# Mutating a minibinder against a LAGLIDADG homing endonuclease

The target was a bacterial homing endonuclease LAGLIDADG domain-containing protein.

Target sequence: MKNISSEQKSYLAGFLDGDGSIYVRLKPNITYKFGYQMIAYVAFFQSAKHREEFERVCKLIPFGMMRIRKDGILEYTISRQEEIIEFLLQIKNYLVMKKPQAELVLEVMKLRKDIQTQKDFNVLMNKIDQFRELNYSKKRKIREPVETIC

Starting binder sequence: SEEEEKKDKKTLKALAKALKEALKEVDEEEYDDEIERRLDKESLKESLAAVEDLQKNGGDAEKVIPKLKAIVREYMGEEALEARFG

The predicted pose of the binder on its target:
Amino acid sequence: MKNISSEQKSYLAGFLDGDGSIYVRLKPNITYKFGYQMIAYVAFFQSAKHREEFERVCKLIPFGMMRIRKDGILEYTISRQEEIIEFLLQIKNYLVMKKPQAELVLEVMKLRKDIQTQKDFNVLMNKIDQFRELNYSKKRKIREPVETIC
Amino acid sequence: SEEEEKKDKKTLKALAKALKEALKEVDEEEYDDEIERRLDKESLKESLAAVEDLQKNGGDAEKVIPKLKAIVREYMGEEALEARFG
Repeated sequence: MKNISSEQKSYLAGFLDGDGSIYVRLKPNITYKFGYQMIAYVAFFQSAKHREEFERVCKLIPFGMMRIRKDGILEYTISRQEEIIEFLLQIKNYLVMKKPQAELVLEVMKLRKDIQTQKDFNVLMNKIDQFRELNYSKKRKIREPVETIC
Repeated sequence: SEEEEKKDKKTLKALAKALKEALKEVDEEEYDDEIERRLDKESLKESLAAVEDLQKNGGDAEKVIPKLKAIVREYMGEEALEARFG
């Protein structure tokens, strides 16, 4: 992200804090060395009623993809790891609400580069677990009834 | 062995049931954003398809079942996993 002002970075951070999401998760996948694929994104959301305004804001970001949902919400998503790192490094110091999430994602990305052993991967997994606690994005209740297998 | 095949068949049946239940809950739960819901739904659908493929066509259940249990743990939590698979 070249050539954007501190005012523009502050605006993007405010938008991410209010109408955006920072996310990282391990998705089980047997084709991966340690049995998990890391999935991450930074996303912005806005009503399609404000499409032109949203597009002007998204033009500040030289990467990412836009899609429209069936319910009329625009999603602008940065999902490549290098682009997430570049984006978050530029704006993290302007974040208020999601600064801890941004810092954890950057740490997770650093840890991922150097994974060699199961022990290294377990450290990554623990960091991603910390991220999920910050977001409160998903809590599972014990379901009734429970089926026993054995 | 025959005993292992019976155990695997029971485990796959319980996994399919848990995954179907989880898919229903994904549609009903509140999510912070819809990208997250979509990713969870896709992961659960892929997992259910893998279970159903093993049930129909066989395969290396020993290798795949632990990964399917990991998905159930991630979505439903450790206590729910232990209650179902002990």

All structures and binding outcomes here were computed rather than measured.

Candidate 1. Asp33Ser shortened a binder loop residue that hydrogen-bonded to target Ser21 and Tyr41 and rested against Phe45. The predicted result was a loss in binding relative to the starting design, which remained the incumbent. The variant could not be placed reliably on the target, perhaps because serine lacked the reach to replace the carboxylate's hydrogen bonds.

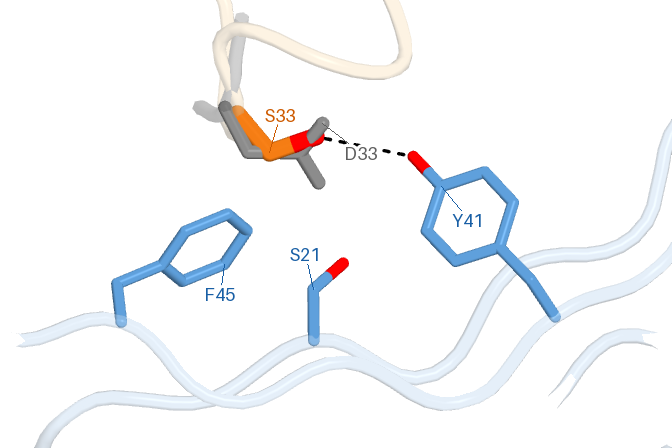
Asp33Ser, with the old side chain gray, the new one orange, and target Ser21, Tyr41 and Phe45 blue. Dashes in these pictures mark polar contacts in a single prediction; the text goes by what most predictions agree on, which may be fewer bonds.

Candidate 2. Tyr31Phe, Lys67Phe and Gly86Asn came together. In the binder's loops, Tyr31 grazed target Lys138 and Gly86 had no lasting contact, while Lys67 in helix 3 lay against target Ile30. Predicted affinity rose sharply, and this became the incumbent. The binder shifted, with Phe31 brushing target Arg140, Asn86 still free, and Phe67 nestled against target Asn29, Ile30, Gly35 and Ile149. An aromatic ring probably suited that uncharged patch better than lysine, although its contribution was not isolated.

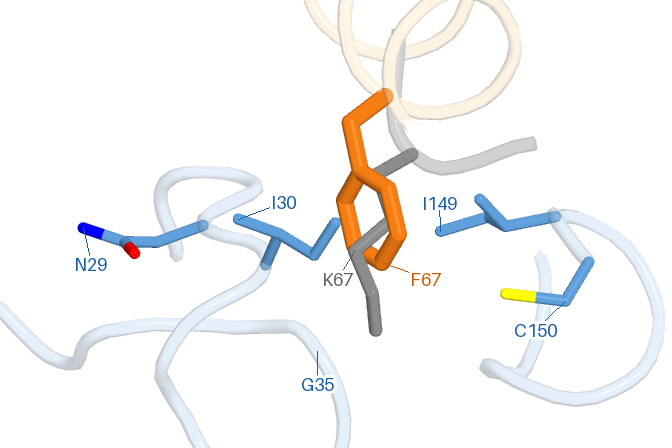
Lys67Phe with target Asn29, Ile30, Gly35, Ile149 and Cys150.

Candidate 3. Asp40Lys in helix 2 accompanied Glu74Phe and Tyr75Phe in helix 3. Binder Asp40 formed salt bridges with target Arg25 and Arg140, Glu74 did so with Arg25 and Arg143, and binder Tyr75 leaned on Arg25. The variant was dropped for weaker predicted binding. Lys40 found no stable partner, Phe75 only grazed target Arg25, and Phe74 lay along target Arg25 through Pro28. The added packing apparently could not replace the lost charge pairing.

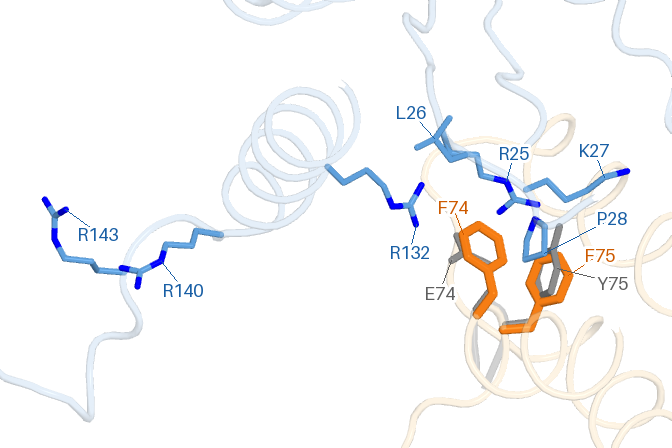
Glu74Phe and Tyr75Phe with target Arg25 through Pro28, Arg132, Arg140 and Arg143.

Candidate 4. Glu36Met was paired with Phe67Met. Binder Glu36, in helix 2, touched target Tyr23, made a backbone hydrogen bond to Tyr41 and paired with Arg140, while Phe67 covered the target's Ile30 patch. Predicted binding got much worse, and no dependable arrangement of the complex emerged. Flexible, neutral methionine supplied neither a charge nor a flat ring, and either loss could have mattered.

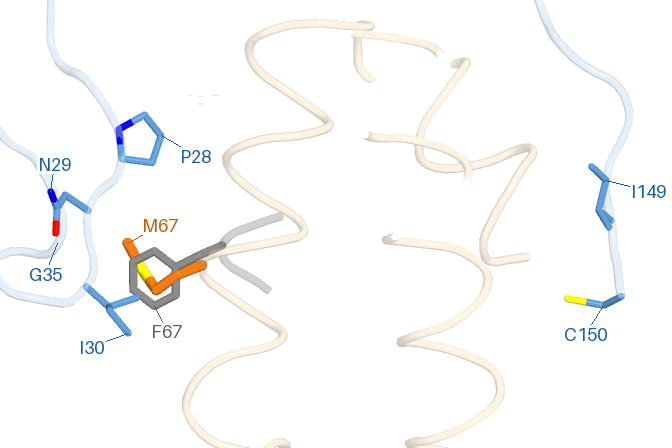
Phe67Met with target Pro28, Asn29, Ile30, Gly35 and Ile149.

Candidate 5. Phe67Thr alone replaced the binder ring lying against target Asn29, Ile30, Gly35 and Ile149. Binding was expected to decrease relative to the incumbent. Threonine reached only Asn29 and Ile30, and binder Tyr75 came away from target Arg25. A small, partly polar side chain probably covered too little of the patch.

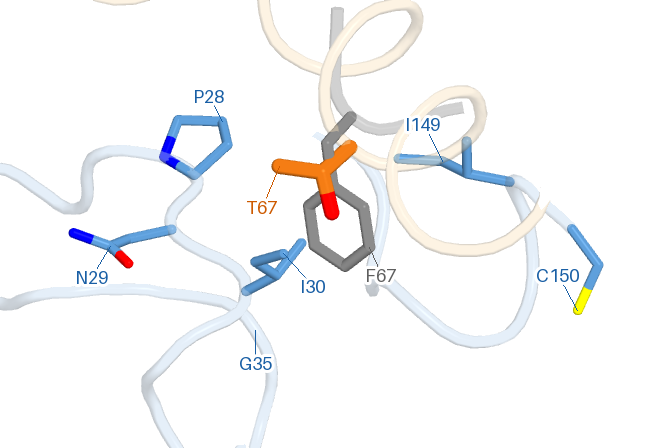
Phe67Thr with target Pro28, Asn29, Ile30, Gly35 and Ile149.

Candidate 6. Asp40Glu lengthened the helix 2 acid that paired with target Arg25 and Arg140. The result was a gain in predicted binding, and the mutation was carried forward. Glu40 retained only the Arg25 bridge, while binder Asp32 gained contact with target Asn135 and binder Tyr75 left Arg25. The extra methylene may have positioned the charge more comfortably, though the contacts did not clearly explain the gain.

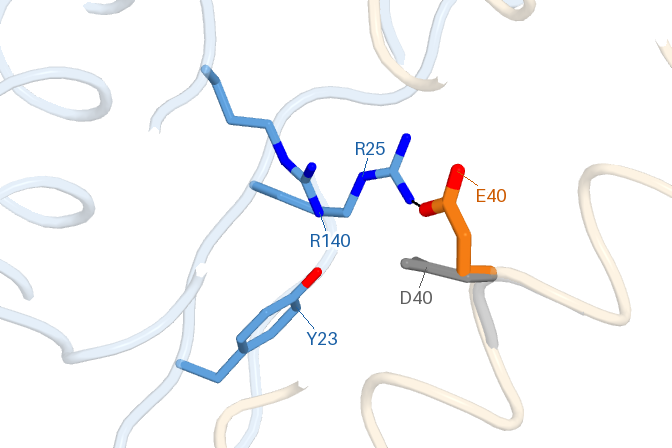
Asp40Glu with target Tyr23, Arg25 and Arg140.

Candidate 7. Glu40Leu put a hydrophobic side chain in place of the binder acid bridging to target Arg25. Modelled affinity fell. Leucine merely brushed the arginine, and binder Glu74 lost its packing against target Pro28. Because leucine offered comparable bulk, this suggested that the negative charge was what made position 40 useful.

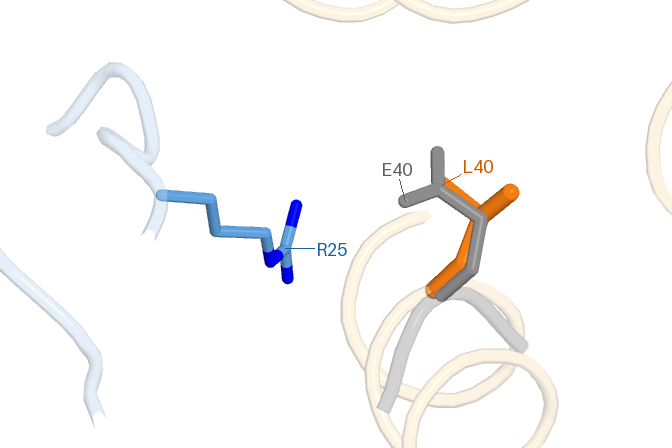
Glu40Leu with target Arg25.

Candidate 8. Glu28Asp shortened a helix 1 residue of the binder that had no persistent target contact. The variant showed no real gain or loss in predicted binding, so the incumbent stayed. Asp28 likewise found no partner, consistent with a conservative change outside the interface.

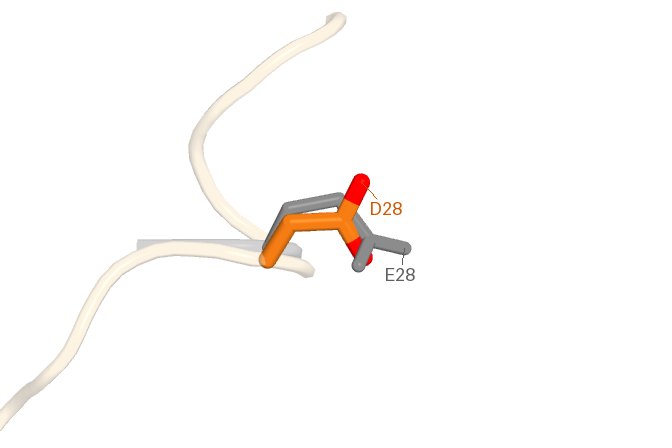
Glu28Asp, with no target residue near enough to draw.

Candidate 9. Glu28Asp was combined with Pro66Ile in helix 3, and neither original binder residue steadily touched the target. Binding was expected to decrease greatly. Ile66 reached target Ile149 and binder Asp33 gained packing against target Ser21, but binder Glu74 came off target Pro28. These modest changes did not account for so large a loss.

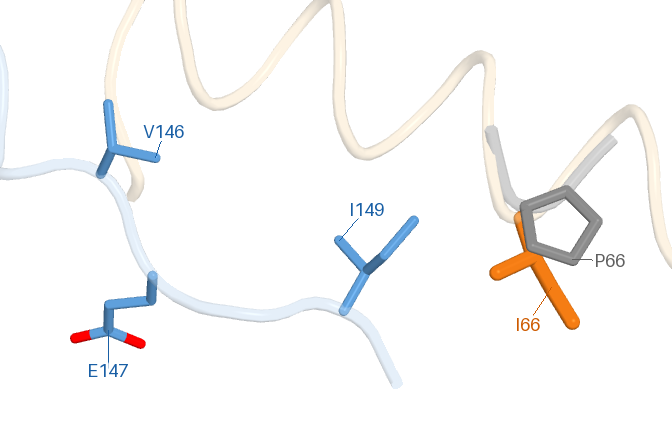
Pro66Ile with target Val146, Glu147 and Ile149.

Candidate 10. Asp33Glu, Glu36Val and Glu74Asp altered three binder acids. Asp33 engaged target Ser21, Tyr41 and Phe45; Glu36 met target Tyr23, Tyr41 and Arg140; and Glu74 bridged to target Arg25 and Arg143 while touching Pro28. Predicted binding got far worse, leaving no trustworthy model of the complex. Valine removed a charge, and the other mutations may have put carboxylates at unsuitable distances, but their effects could not be separated.

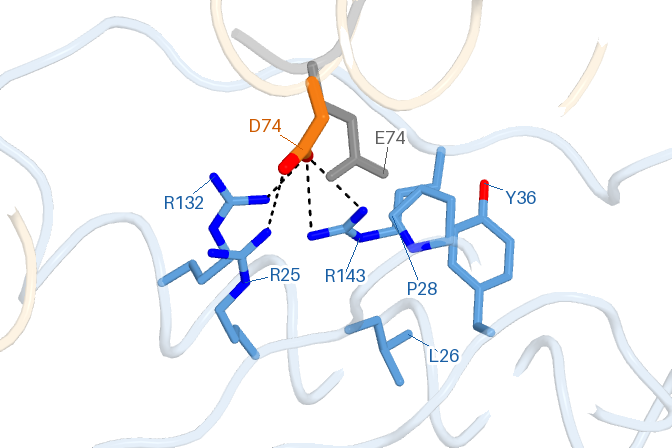
Glu74Asp with target Arg25, Pro28, Tyr36, Arg132 and Arg143.

Candidate 11. Phe67Ile exchanged the binder ring, then resting on target Pro28, Asn29, Ile30 and Gly35, for a branched aliphatic group. The computed result was a loss in binding relative to the incumbent. Isoleucine held Pro28 and Ile30 but missed Asn29 and Gly35. Hydrophobicity alone seemed insufficient; as with threonine, the breadth of the ring was missing.

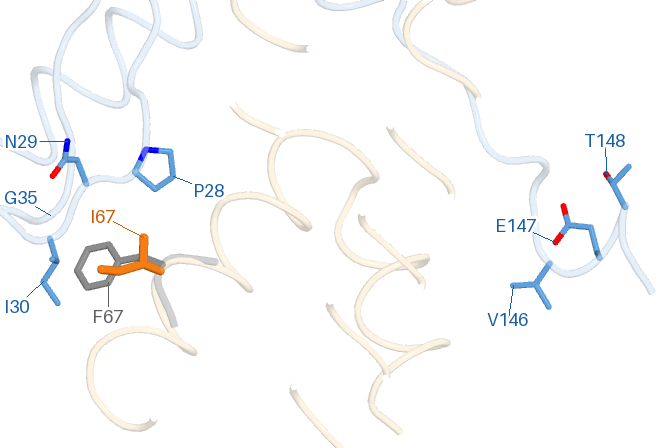
Phe67Ile with target Pro28, Asn29, Ile30 and Gly35.

Candidate 12. Ile35Lys in helix 2 came with Val64Met in helix 3. Binder Ile35 sat against target Tyr41, Phe45 and Glu75, whereas Val64 only skimmed target Ile30. Predicted affinity fell steeply. Lys35 lay against target Tyr41, Phe45 and Thr77, Met64 met target Ile30, and binder Asp33 lost its packing against Tyr41. An unpaired charge on the aromatic surface was a plausible cost, although methionine could have contributed.

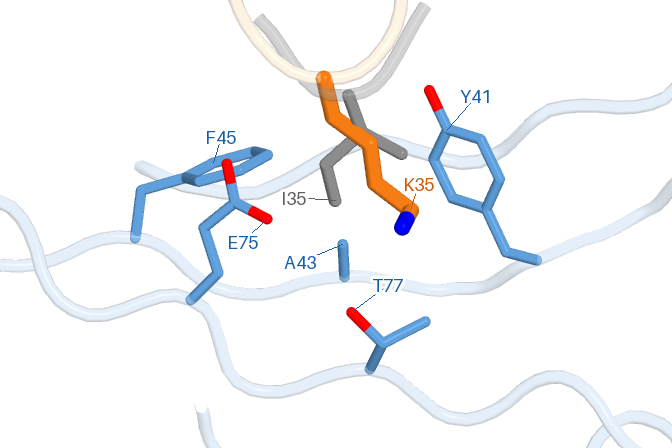
Ile35Lys with target Tyr41, Ala43, Phe45, Glu75 and Thr77.

Candidate 13. Ile35Val and Phe67Ala trimmed the binder side chains covering, respectively, the target's Tyr41 and Phe45 surface and its Ile30 patch. The variant was discarded, with much weaker predicted binding. Its position on the target was uncertain, possibly because too much nonpolar surface had been removed from separate anchoring sites at once.

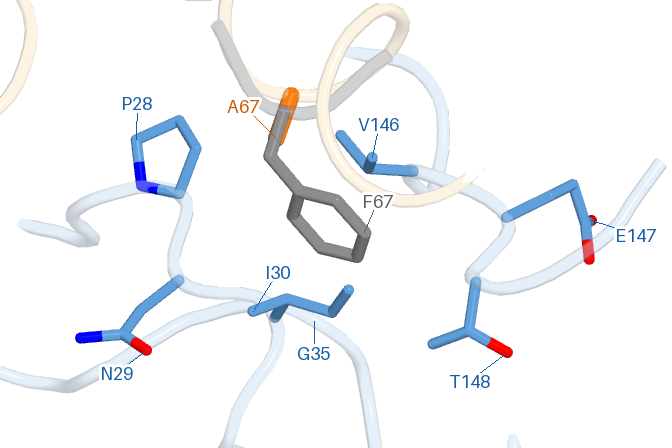
Phe67Ala laid onto the earlier design's pose, with target Pro28, Asn29, Ile30 and Gly35.

Candidate 14. Pro66Ile returned by itself, replacing the helix 3 proline that lacked a stable target contact. Predicted binding got better, making this the incumbent. The binder repositioned: Ile66 met target Phe34, Ala70 met target Gly35 and Tyr36, and Arg73 met target Met125, while Phe67 left Gly35. Removing proline may have relaxed the helix while adding a hydrophobic contact. In candidate 9 the same isoleucine had met target Ile149 instead, so its value probably depended on the pose. Why the otherwise neutral Glu28Asp made such a difference was unclear.

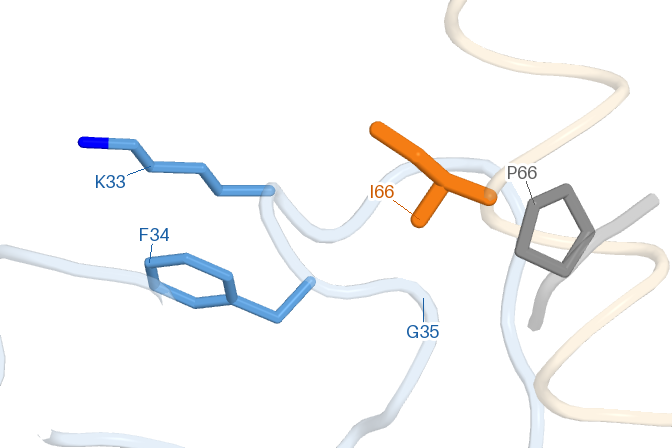
Pro66Ile, the old binder laid onto the new pose, with target Lys33, Phe34 and Gly35.

Candidate 15. Asp33Ala removed the binder carboxylate bonded to target Ser21 and Tyr41, and Leu39Tyr enlarged a helix 2 residue resting on that tyrosine. Binding was expected to decrease. Ala33 still touched target Tyr41 and Phe45, without the hydrogen bonds, and Tyr39 touched target Ile39 and Tyr41. Despite new polar contacts elsewhere, binder Ile35 lost packing against target Phe45 and Glu75, and binder Arg38 lost its bridge to Glu75. As with Asp33Ser, the missing carboxylate was a likely cost, though the bulkier Tyr39 might have disturbed its neighbours.

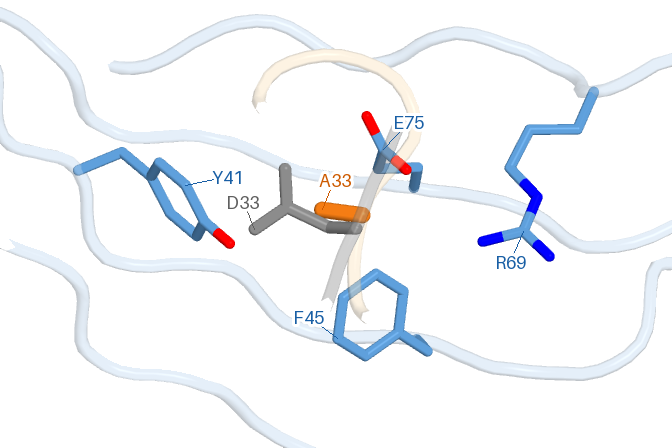
Asp33Ala, the old binder laid onto the new pose, with target Tyr41, Phe45, Arg69 and Glu75.

Candidate 16. Glu40Lys, Phe67Trp and Arg84Tyr were made together. In the incumbent, Glu40 had no steady partner, Phe67 covered target Pro28 through Ile30, and Arg84 in helix 4 touched target Ile149. The result was a large loss in predicted binding. Trp67 kept those contacts and hydrogen-bonded to the Pro28 backbone, but Lys40 and Tyr84 were unengaged. The binder shifted, gaining salt bridges to target Arg25 and Arg132 while losing packing against target Phe34 and Gly35. That trade may have been unfavorable, but no single mutation could be blamed.

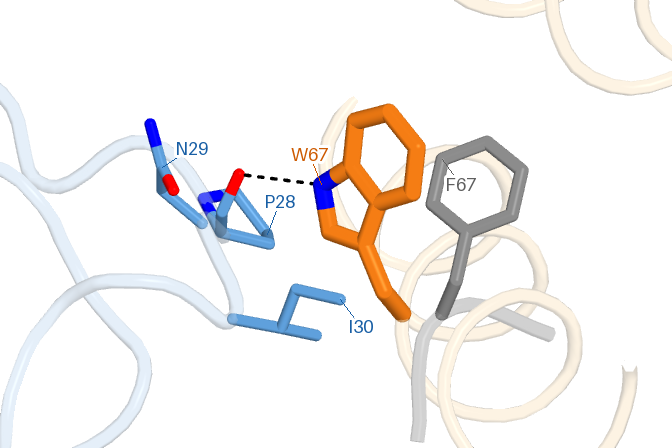
Phe67Trp, the old binder laid onto the new pose, with target Pro28, Asn29 and Ile30.

Candidate 17. Ala18Pro changed a helix 1 residue that grazed target Arg143 and Glu144, and Glu79Thr changed a helix 4 residue lying against target Val146. Computed affinity fell sharply. Neither new residue held a target contact, and the binder moved. Its Phe67 regained target Gly35, but Ile66 and Ala70 came away from target Phe34 through Tyr36. Proline, lacking a backbone amide hydrogen, may have distorted helix 1, although it was not tested alone.

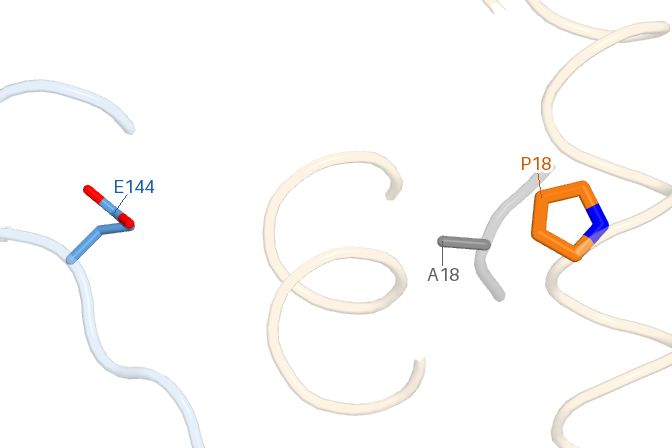
Ala18Pro with target Glu144.

Candidate 18. Ala14Gly removed a helix 1 methyl group that touched target Thr148, and Ile65Lys replaced a helix 3 residue with no lasting target contact. The variant was kept, with stronger predicted binding. Gly14 skimmed target Thr148 and Ile149, and Lys65 remained unengaged. Binder Thr11 and Val72 settled against Ile149, while binder Glu74 exchanged its contacts with target Tyr36 for a bridge to Arg25. Glycine may have allowed a closer approach, but an indirect effect of lysine was also possible.

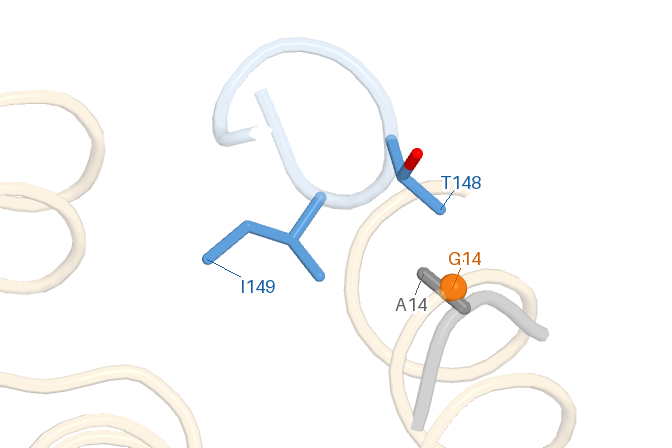
Ala14Gly with target Thr148 and Ile149.

Candidate 19. Glu79Leu replaced a helix 4 acid that by then had no stable target contact. Predicted binding stayed about where it was, and the incumbent was retained. Leu79 was similarly unengaged, though binder Asp32 gained a hydrogen bond to the backbone of target Ser137. The leucine probably had no target surface to bury.

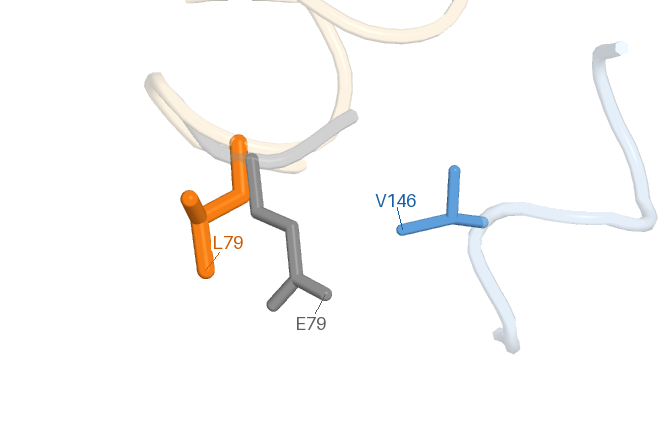
Glu79Leu with target Val146.

The best design was candidate 18, predicted to bind far better than the start, with a confidently modelled interface. It carried Ala14Gly, Tyr31Phe, Asp40Glu, Ile65Lys, Pro66Ile, Lys67Phe and Gly86Asn.

Final binder sequence: SEEEEKKDKKTLKGLAKALKEALKEVDEEEFDDEIERRLEKESLKESLAAVEDLQKNGGDAEKVKIFLKAIVREYMGEEALEARFN

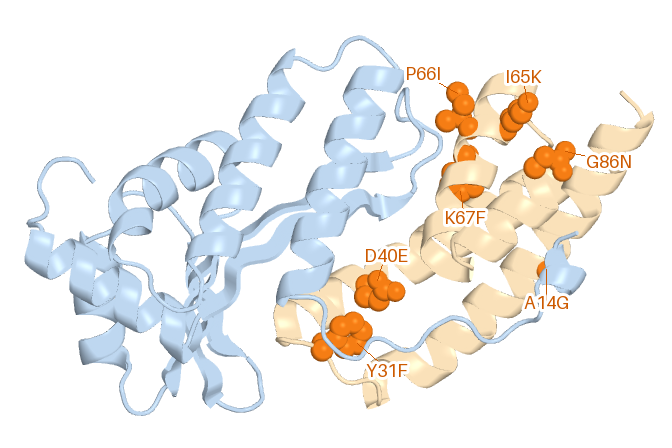
The final complex, with the target pale blue, the binder pale orange, and side chains that differ from the start as orange spheres.

Against this target, the predictions favored phenylalanine at binder position 67, spread over target Pro28 through Ile30, and isoleucine at 66 when it could reach target Phe34. On the target's strands, they favored keeping binder Asp33 to hydrogen-bond with Ser21 and Tyr41, and glutamate at 40 within reach of target Arg25. Evidence from combined mutations also supported hydrophobic Ile35 against target Tyr41 and Phe45, glutamates at binder positions 36 and 74, and possibly glycine at 14 beside target Thr148 and Ile149. The predictions disfavored shrinking Phe67 or removing the acids at 33 and 40 and, less certainly, placing lysine at 35, tryptophan at 67 or proline within helix 1.